Substitutions in a minibinder against mitochondrial apoptogenic protein 1

The target is mitochondrial apoptogenic protein 1 from Ditrysia, possibly just one domain of it: MFTCKIVWPRWPFKCSVRNTSTTPDNKSIQPPNPKKISSDMVGPPDPVSNLRQIIFKQPANESDLEKKYRKMRTEVQEWNQNFWTQHNSRFFKERENYLKNNLPEGKSNLTADEMSVFYKAFLDKNWKGHINYNIEWYKKNITLLGLAITIKLRRIFKIKD

The starting design is an 83-residue minibinder: MSLDEFFDKGEEVLIKIIKESKNEELKLRALELLYDLVQARIQAQQGALQYLEYQLFGEKPPFLPFDEEFFEEFFEVINEFYQ

Predicted structure:
Amino acid sequence: MFTCKIVWPRWPFKCSVRNTSTTPDNKSIQPPNPKKISSDMVGPPDPVSNLRQIIFKQPANESDLEKKYRKMRTEVQEWNQNFWTQHNSRFFKERENYLKNNLPEGKSNLTADEMSVFYKAFLDKNWKGHINYNIEWYKKNITLLGLAITIKLRRIFKIKD
Amino acid sequence: MSLDEFFDKGEEVLIKIIKESKNEELKLRALELLYDLVQARIQAQQGALQYLEYQLFGEKPPFLPFDEEFFEEFFEVINEFYQ
């Protein structure tokens, strides 16, 4: 039914300045009111993180557990945005410095061998941070899934919070 | 083709281009794509959990199409290499 490619949020691999424009009128768009939307909504990609913000709907008769769930979804999204904003900003700045320090006068690009030195150094420096990010991402999302399952079960059995 | 097979074969082809091409511009494009592909694999594994949450509530995920610009560049680089 839904494939993996429909489920995926924006891929953060676009940190190399190849960001494309998304929609022509996203500059003036105010985010929708969470209380007035019927389903979760997604905004334009952030120019640094390349992640799209999700606006999580706030249901009219939200239980305390459902509020905790929505609040945690928001916190995880902010955490993810902050990680990729910092990571991509650092990548771009270090790439620019490497080019500035190593690009000969009159050339627009280094060789692939020369650029590979930068990519390897950046990955080696950041690989432990990526492992820690993955561990934290899975922990946070398993907790969210657990909350979602608990909410679903309470609705089925009509158990009060 | 499974998503893991796509990533494995894509990485293999890009590494081949980086090592074997005589076109330095093409090698640089392949290197940038390889970095992007590695990062994309990490994110693809994580999106499945978010999908399950929407499925539990019978809701449509608000996710937009993934970046077609990556696939256009990826196949363009491969086509140029195998010309």
């Amino acid at each position: 039914m839904f494939t993996c490619k429909i489920v995926w949020p924006r891929w953060p691999f676009k940190c190399s300045v190849r960001n494309t424009s998304t929609t022509p009128d996203n500059k003036s768009i105010q985010p929708p009111n969470p209380k007035k939307i019927s389903s979760d909504m997604v905004g334009p990609p952030d120019p640094v993180s390349n992640l799209r913000q999700i606006i999580f709907k706030q249901p009219a008769n939200e239980s305390d557990l459902e509020k905790k769930y929505r609040k945690m979804r928001t916190e995880v999204q902010e955490w993810n945005q902050n990680f990729w904003t910092q990571h991509n900003s650092r990548f771009f700045k270090e790439r620019e410095n490497y080019l500035k320090n190593n690009l000969p006068e009159g050339k627009s690009n280094l060789t692939a061998d020369e650029m590979s030195v930068f990519y390897k150094a950046f990955l080696d420096k950041n690989w432990k941070g990526h492992i820690n990010y993955n561990i934290e991402w899975y922990k946070k999302n398993i907790t969210l899934l657990g909350l979602a399952i608990t909410i679903k079960l309470r609705r089925i059995f009509k158990i009060k919070d | 083709m499974s998503l893991d097979e796509f990533f494995d074969k894509g990485e293999e082809v890009l590494i081949k281009i980086i090592k074997e091409s005589k076109n330095e511009e093409l090698k640089l494009r392949a290197l940038e794509l390889l970095y992007d592909l590695v990062q994309a694999r990490i994110q693809a594994q994580q999106g499945a959990l978010q999908y399950l949450e929407y499925q539990l509530f019978g809701e449509k995920p608000p996710f937009l199409p993934f970046d077609e610009e990556f696939f256009e560049e990826f196949f363009e680089v491969i086509n140029e290499f195998y010309q």

The site is long and mostly helical. The binder's second helix runs from target A112 and M115, past an aromatic stretch including W84, Y133 and W137, to A148 and K152. The binder loop that follows lies against target loop residues D40 to V42. All structures here are modeled, and the effects on binding are estimates that no experiment has tested. Each trial starts from the best design so far, the incumbent.

Trial 1 combines L49S and F63L. In helix 2, L49 rests against target Y138 and N141, while F63 in the loop touches target V7. Versus the incumbent, the variant is predicted to bind far more weakly. It has no reliable placement on the target, so there are no new contacts to read. Losing hydrophobic bulk may be the cause, but the two substitutions cannot be separated, and both are dropped.

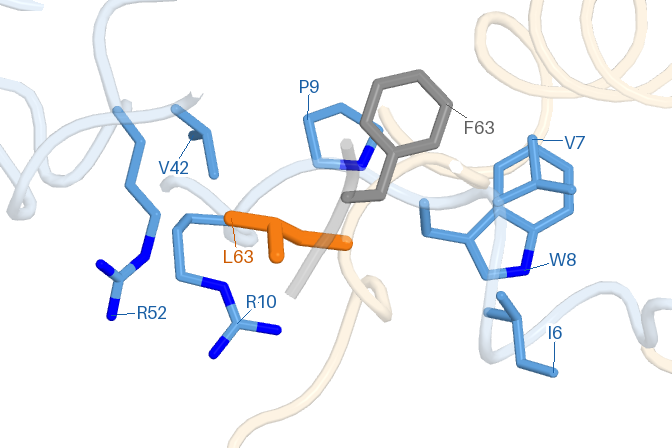
F63L laid onto the earlier pose, with the old side chain gray, the new one orange, and target residues including V7, V42 and R52 blue. Throughout, dashed lines are the polar contacts of just the one model drawn; the description keeps to bonds found in a majority of the models.

Trial 2 is L31I, at a helix 2 leucine nestled against target M115, S116 and Y119. The predicted effect is a far looser hold, and no dependable bound arrangement emerges. Isoleucine is just as greasy but branches closer to the backbone, so this patch probably selects for shape. L31 stays.

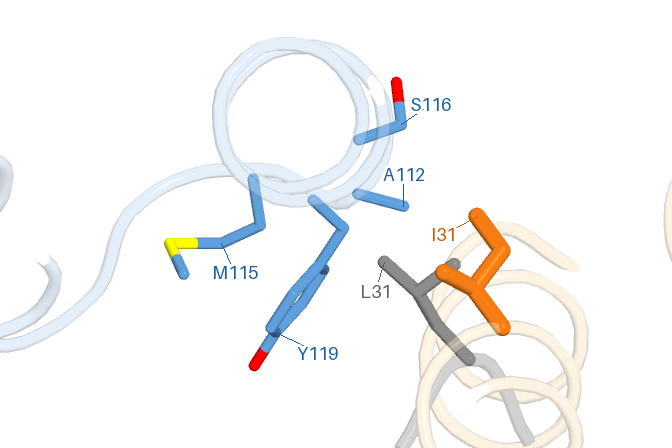
L31I beside target A112, M115, S116 and Y119.

Trial 3 is V38P, midway along helix 2, where the valine makes no consistent target contact. Once proline is introduced, the modeled interaction strengthens, and this becomes the incumbent. P38 has no regular partner either, but the binder repositions. Its Y35 reaches target F122, and its Q39 meets target W84 and hydrogen-bonds to the S49 backbone, while contacts with target W11, P12 and L144 are lost. Proline tends to bend a helix, which may help its neighbors follow this surface.

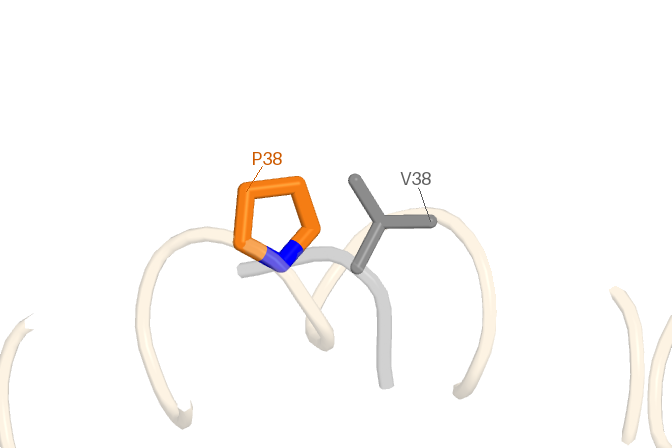
V38P, with no target residue near enough to draw.

Trial 4 is F6M in helix 1, where the phenylalanine only grazes target W8. Introducing methionine keeps predicted affinity about the same. M6 finds no lasting contact, and the shifted binder loses interactions elsewhere, including the bond from its Q39 to target S49. The ring seems to contribute little, but with no gain, F6 remains.

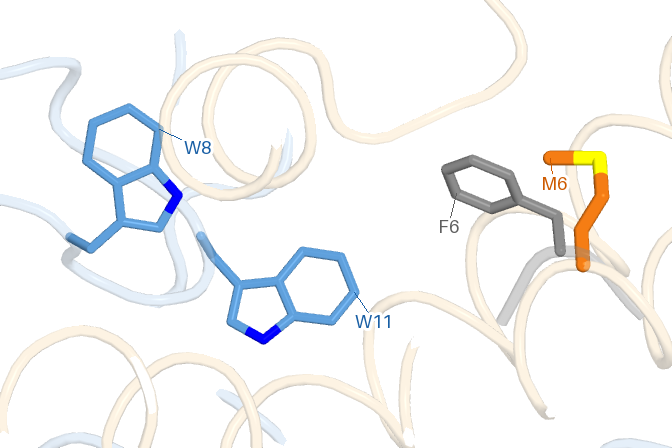
F6M near target W8 and W11.

Trial 5 is E53Y, replacing a helix 2 glutamate that hydrogen-bonds to target Y69. Computed affinity turns out far lower, so E53 stays. The tyrosine lies against target A148 without making that bond. As the binder moves, its Y54 loses a hydrogen bond to target R73 and its F57 leaves target Y69. The bulky ring probably disrupts a cluster of contacts that depend on one another.

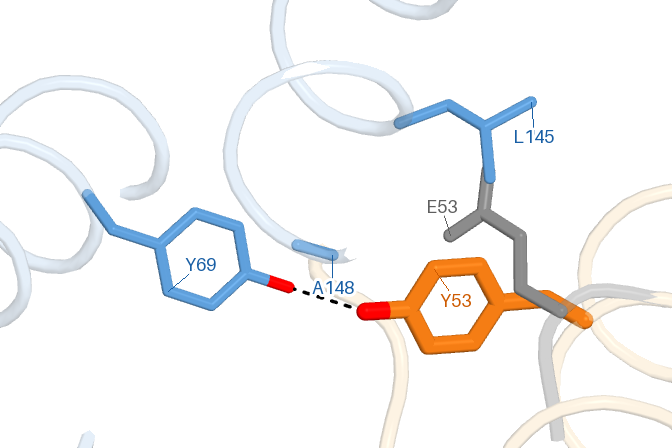
E53Y with target Y69, L145 and A148, the old binder laid onto the new pose.

Trial 6 is Q46F in helix 2. In the incumbent, Q46 hydrogen-bonds to target N80 and leans on W137. Predicted binding roughly holds. Phenylalanine keeps the W137 contact and gives up the bond, while binder E53 regains target L144 and some other contacts slip. Covering the tryptophan may be a job either side chain can do. Q46 is retained.

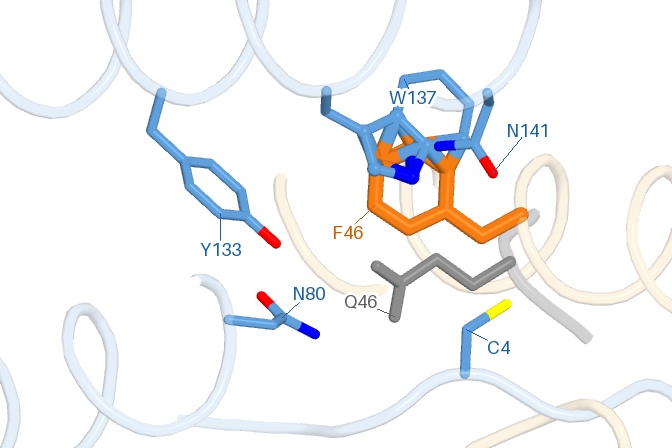
Q46F among target N80, Y133, W137 and N141.

Trial 7 is L52V, shortening a helix 2 side chain that sits against target L145. Variant and incumbent are expected to bind about equally. Valine only brushes L145, and binder I42 and Q45 lose touch with target Y133 and W137, respectively. The L145 contact at this position looks peripheral, and the incumbent stands.

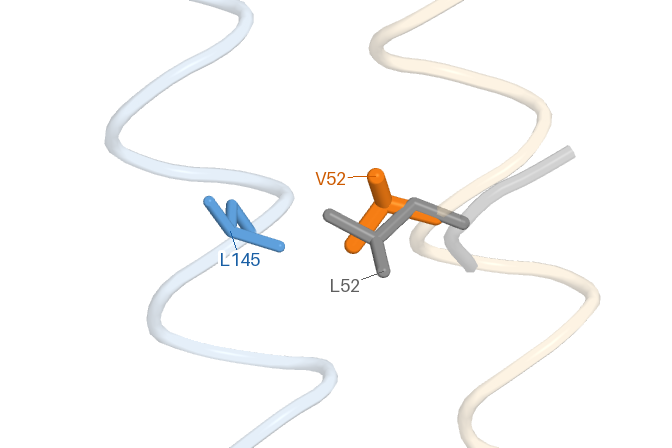
L52V next to target L145.

Trial 8 is L49K, at a leucine that now touches target W137 and N141. The modeled hold is neither clearly tighter nor looser. Lysine keeps N141, and binder E53 gains a salt bridge to target R73 as binder L52 leaves target L145. Lysine's long hydrocarbon stem may partly stand in for leucine. The substitution is not kept.

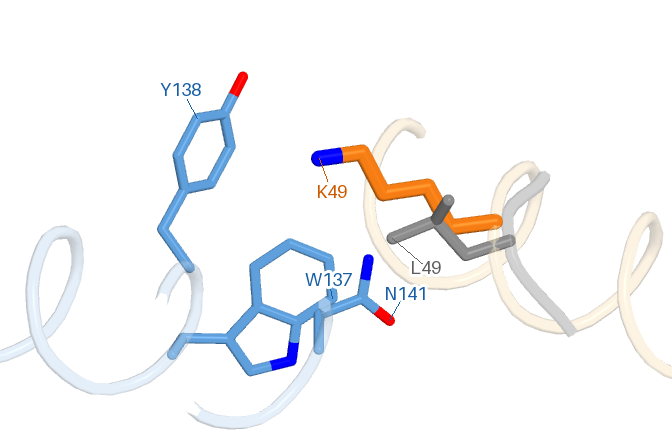
L49K with target W137, Y138 and N141.

Trial 9 is N79S, at a helix 3 position with no persistent target contact. With serine in place, the computed interaction persists essentially unaltered. S79 also lacks a partner, which probably explains the indifference, although the binder shifts and its F75 leaves target W8. N79 stays.

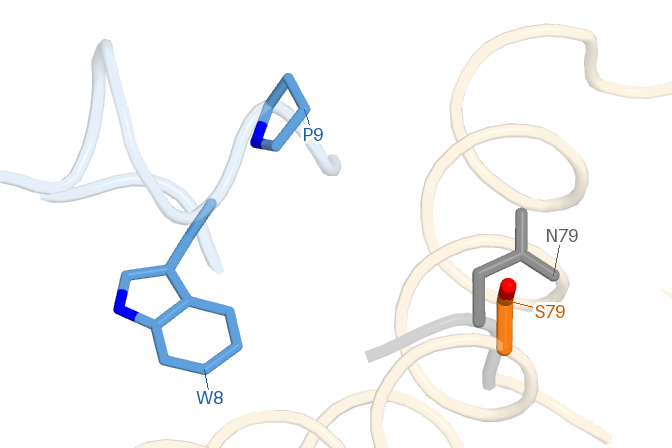
N79S with target W8 and P9.

Trial 10 pairs S2G with Q43P. S2, near the binder's N-terminus, has no regular partner, while Q43 in helix 2 touches target L51. Introducing the pair sharply lowers predicted affinity, and both are discarded. G2 remains unengaged, P43 meets target W8, and binder Y35 loses target F122. A second proline so near P38 could distort the helix, though the trial does not isolate it.

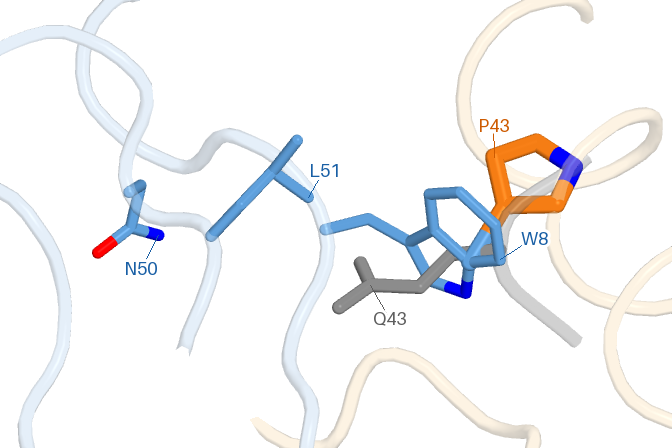
Q43P with target W8, N50 and L51.

Trial 11 pairs S2N, at that same free position, with I42S, at a helix 2 isoleucine lying against target Y133 and W137. Predicted affinity turns out higher, and both are carried forward. N2 makes no stable contact, whereas S42 still touches Y133 and now hydrogen-bonds to it. Binder P38 also reaches target H130. A small hydroxyl plausibly suits the tyrosine's polar edge, but neither substitution can take sole credit.

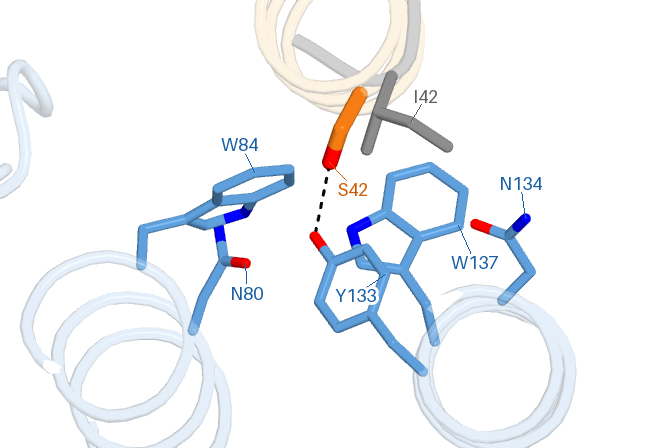
I42S among target W84, Y133, N134 and W137.

Trial 12 is E68W in helix 3, where the glutamate does not consistently engage the target. Modeled binding holds about level. The tryptophan finds no steady partner either, and contacts elsewhere are traded: binder Q46 gains a hydrogen bond to target W137, while binder Q43 loses one to the target N50 backbone. Extra bulk apparently offers little without a surface to cover, and E68 remains.

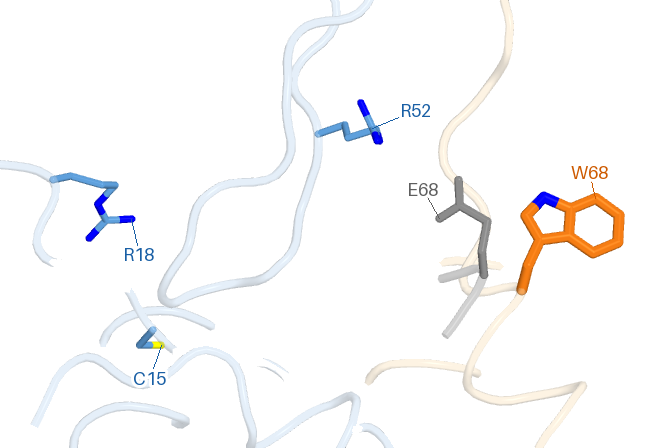
E68W with target C15, R18 and R52.

Trial 13 is Q43F, at the glutamine that touches target L51 and bonds to the N50 backbone. Against the incumbent, the variant is predicted to bind more weakly and is set aside. Phenylalanine keeps L51 but cannot form the bond, and in the shifted complex binder Y35 and P38 lose target H87 and H130, respectively. That bond also vanishes in trial 12 without a clear cost, so the ring's bulk may be the larger problem.

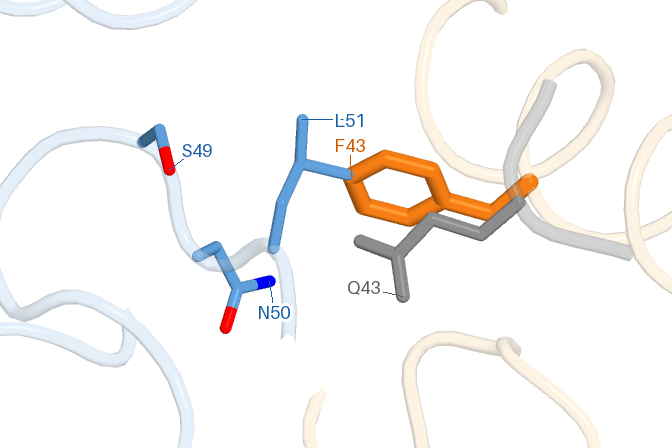
Q43F beside target S49, N50 and L51.

Trial 14 combines L3I and F63Y. L3 in helix 1 has no sustained contact, and F63 now just skims target V42. The predicted hold is much the same. I3 stays unengaged, while Y63 settles against target V42 and R52, and binder Q43 loses its bond to target N50. The gains and losses may cancel, and neither substitution is adopted.

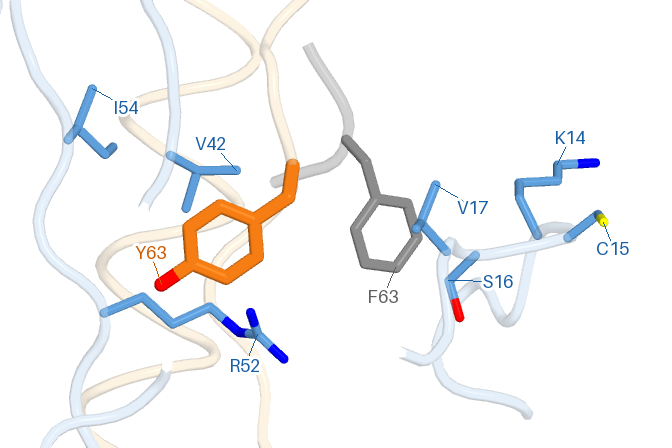
F63Y with target residues including V42, R52 and I54.

Trial 15 is Q39M in helix 2. The glutamine lies against target L51 and W84 and hydrogen-bonds to the S49 backbone. Once methionine is introduced, the modeled interaction weakens. M39 touches target N50, L51 and W84 but cannot make the bond. Binder Q43 also loses its bond to N50, and binder P38 leaves target H130. The amide probably helps align this stretch against the target loop, and Q39 stays.

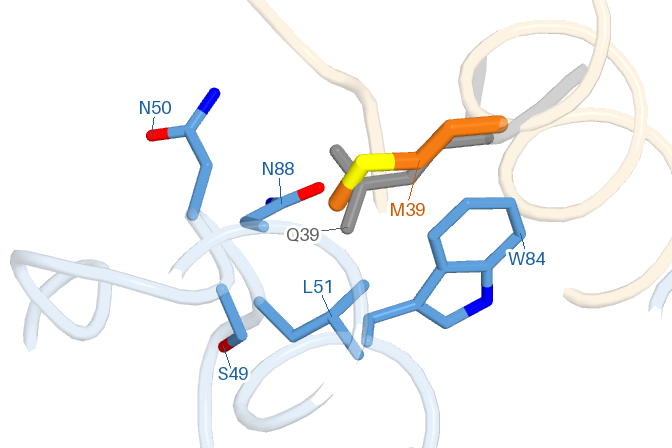
Q39M with target S49, N50, L51 and W84.

Trial 16 is L49F, again at the leucine touching target W137 and N141. Introducing phenylalanine raises predicted affinity, giving a new incumbent. The ring spreads across target Y138, N141, I142 and L145. The binder resettles, bringing its S42 to target W137 and its Q45 to target Y138, while hydrogen bonds to target N50 are lost. A broad aromatic side chain likely fills this largely hydrophobic patch better than leucine or lysine.

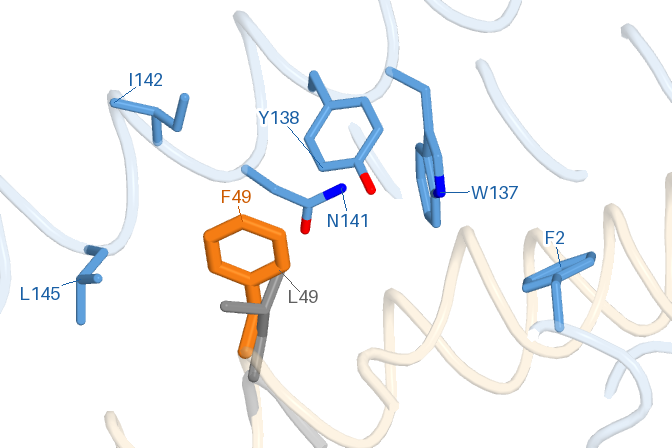
L49F among target W137, Y138, N141, I142 and L145.

Trial 17 is E32N, at a helix 2 glutamate in only glancing contact with target Y119. Computed affinity turns out about unchanged. N32 hydrogen-bonds to Y119, but binder Y35 slips off target F122, which may offset the new bond. E32 is retained.

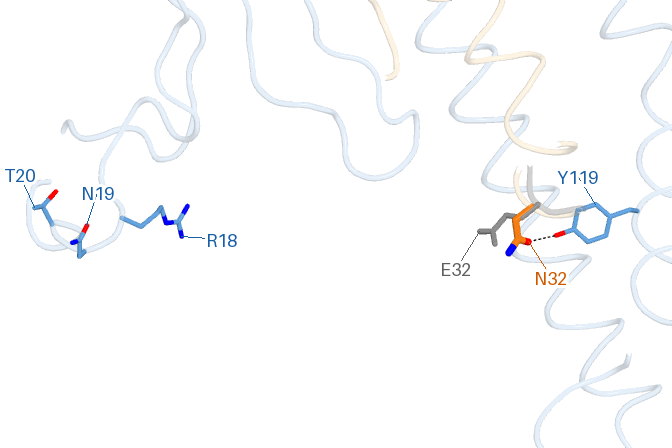
E32N with target R18, N19, T20 and Y119.

The best design overall is the one from trial 16, carrying S2N, V38P, I42S and L49F. It is predicted to bind far better than the start, with a confidently modeled interface.

Its sequence is: MNLDEFFDKGEEVLIKIIKESKNEELKLRALELLYDLPQARSQAQQGAFQYLEYQLFGEKPPFLPFDEEFFEEFFEVINEFYQ

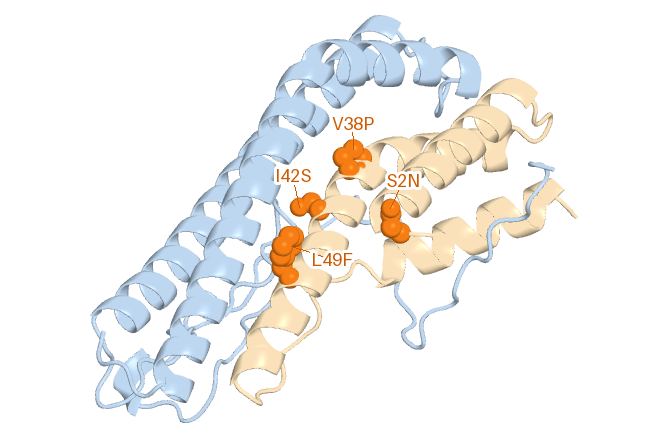
The whole final complex, with the target pale blue, the binder pale orange, and side chains that differ from the start as orange spheres.

For this target, the predictions favor a long helix that mixes hydrophobic contacts with well-placed polar groups. At one end, they favor leucine at binder position 31 against target M115, S116 and Y119. In the middle, they favor proline at 38, glutamines at 39 and 43 facing the target loop around L51, and serine at 42 against target Y133 and W137, though that serine is only tested alongside S2N. Farther along, they favor phenylalanine at 49 and a glutamate at 53 that bonds to target Y69. Binder Y35, Y54, L56 and F57 also carry modeled contacts, but their alternatives are untested.

The predictions argue against isoleucine at binder position 31, methionine at 39 and aromatic rings at 43 or 53. Serine at 49 and proline at 43 are suspect too, though each appears only in a pair. An added contact alone is a poor guide, because a substitution often moves the whole binder and changes what its other residues can reach.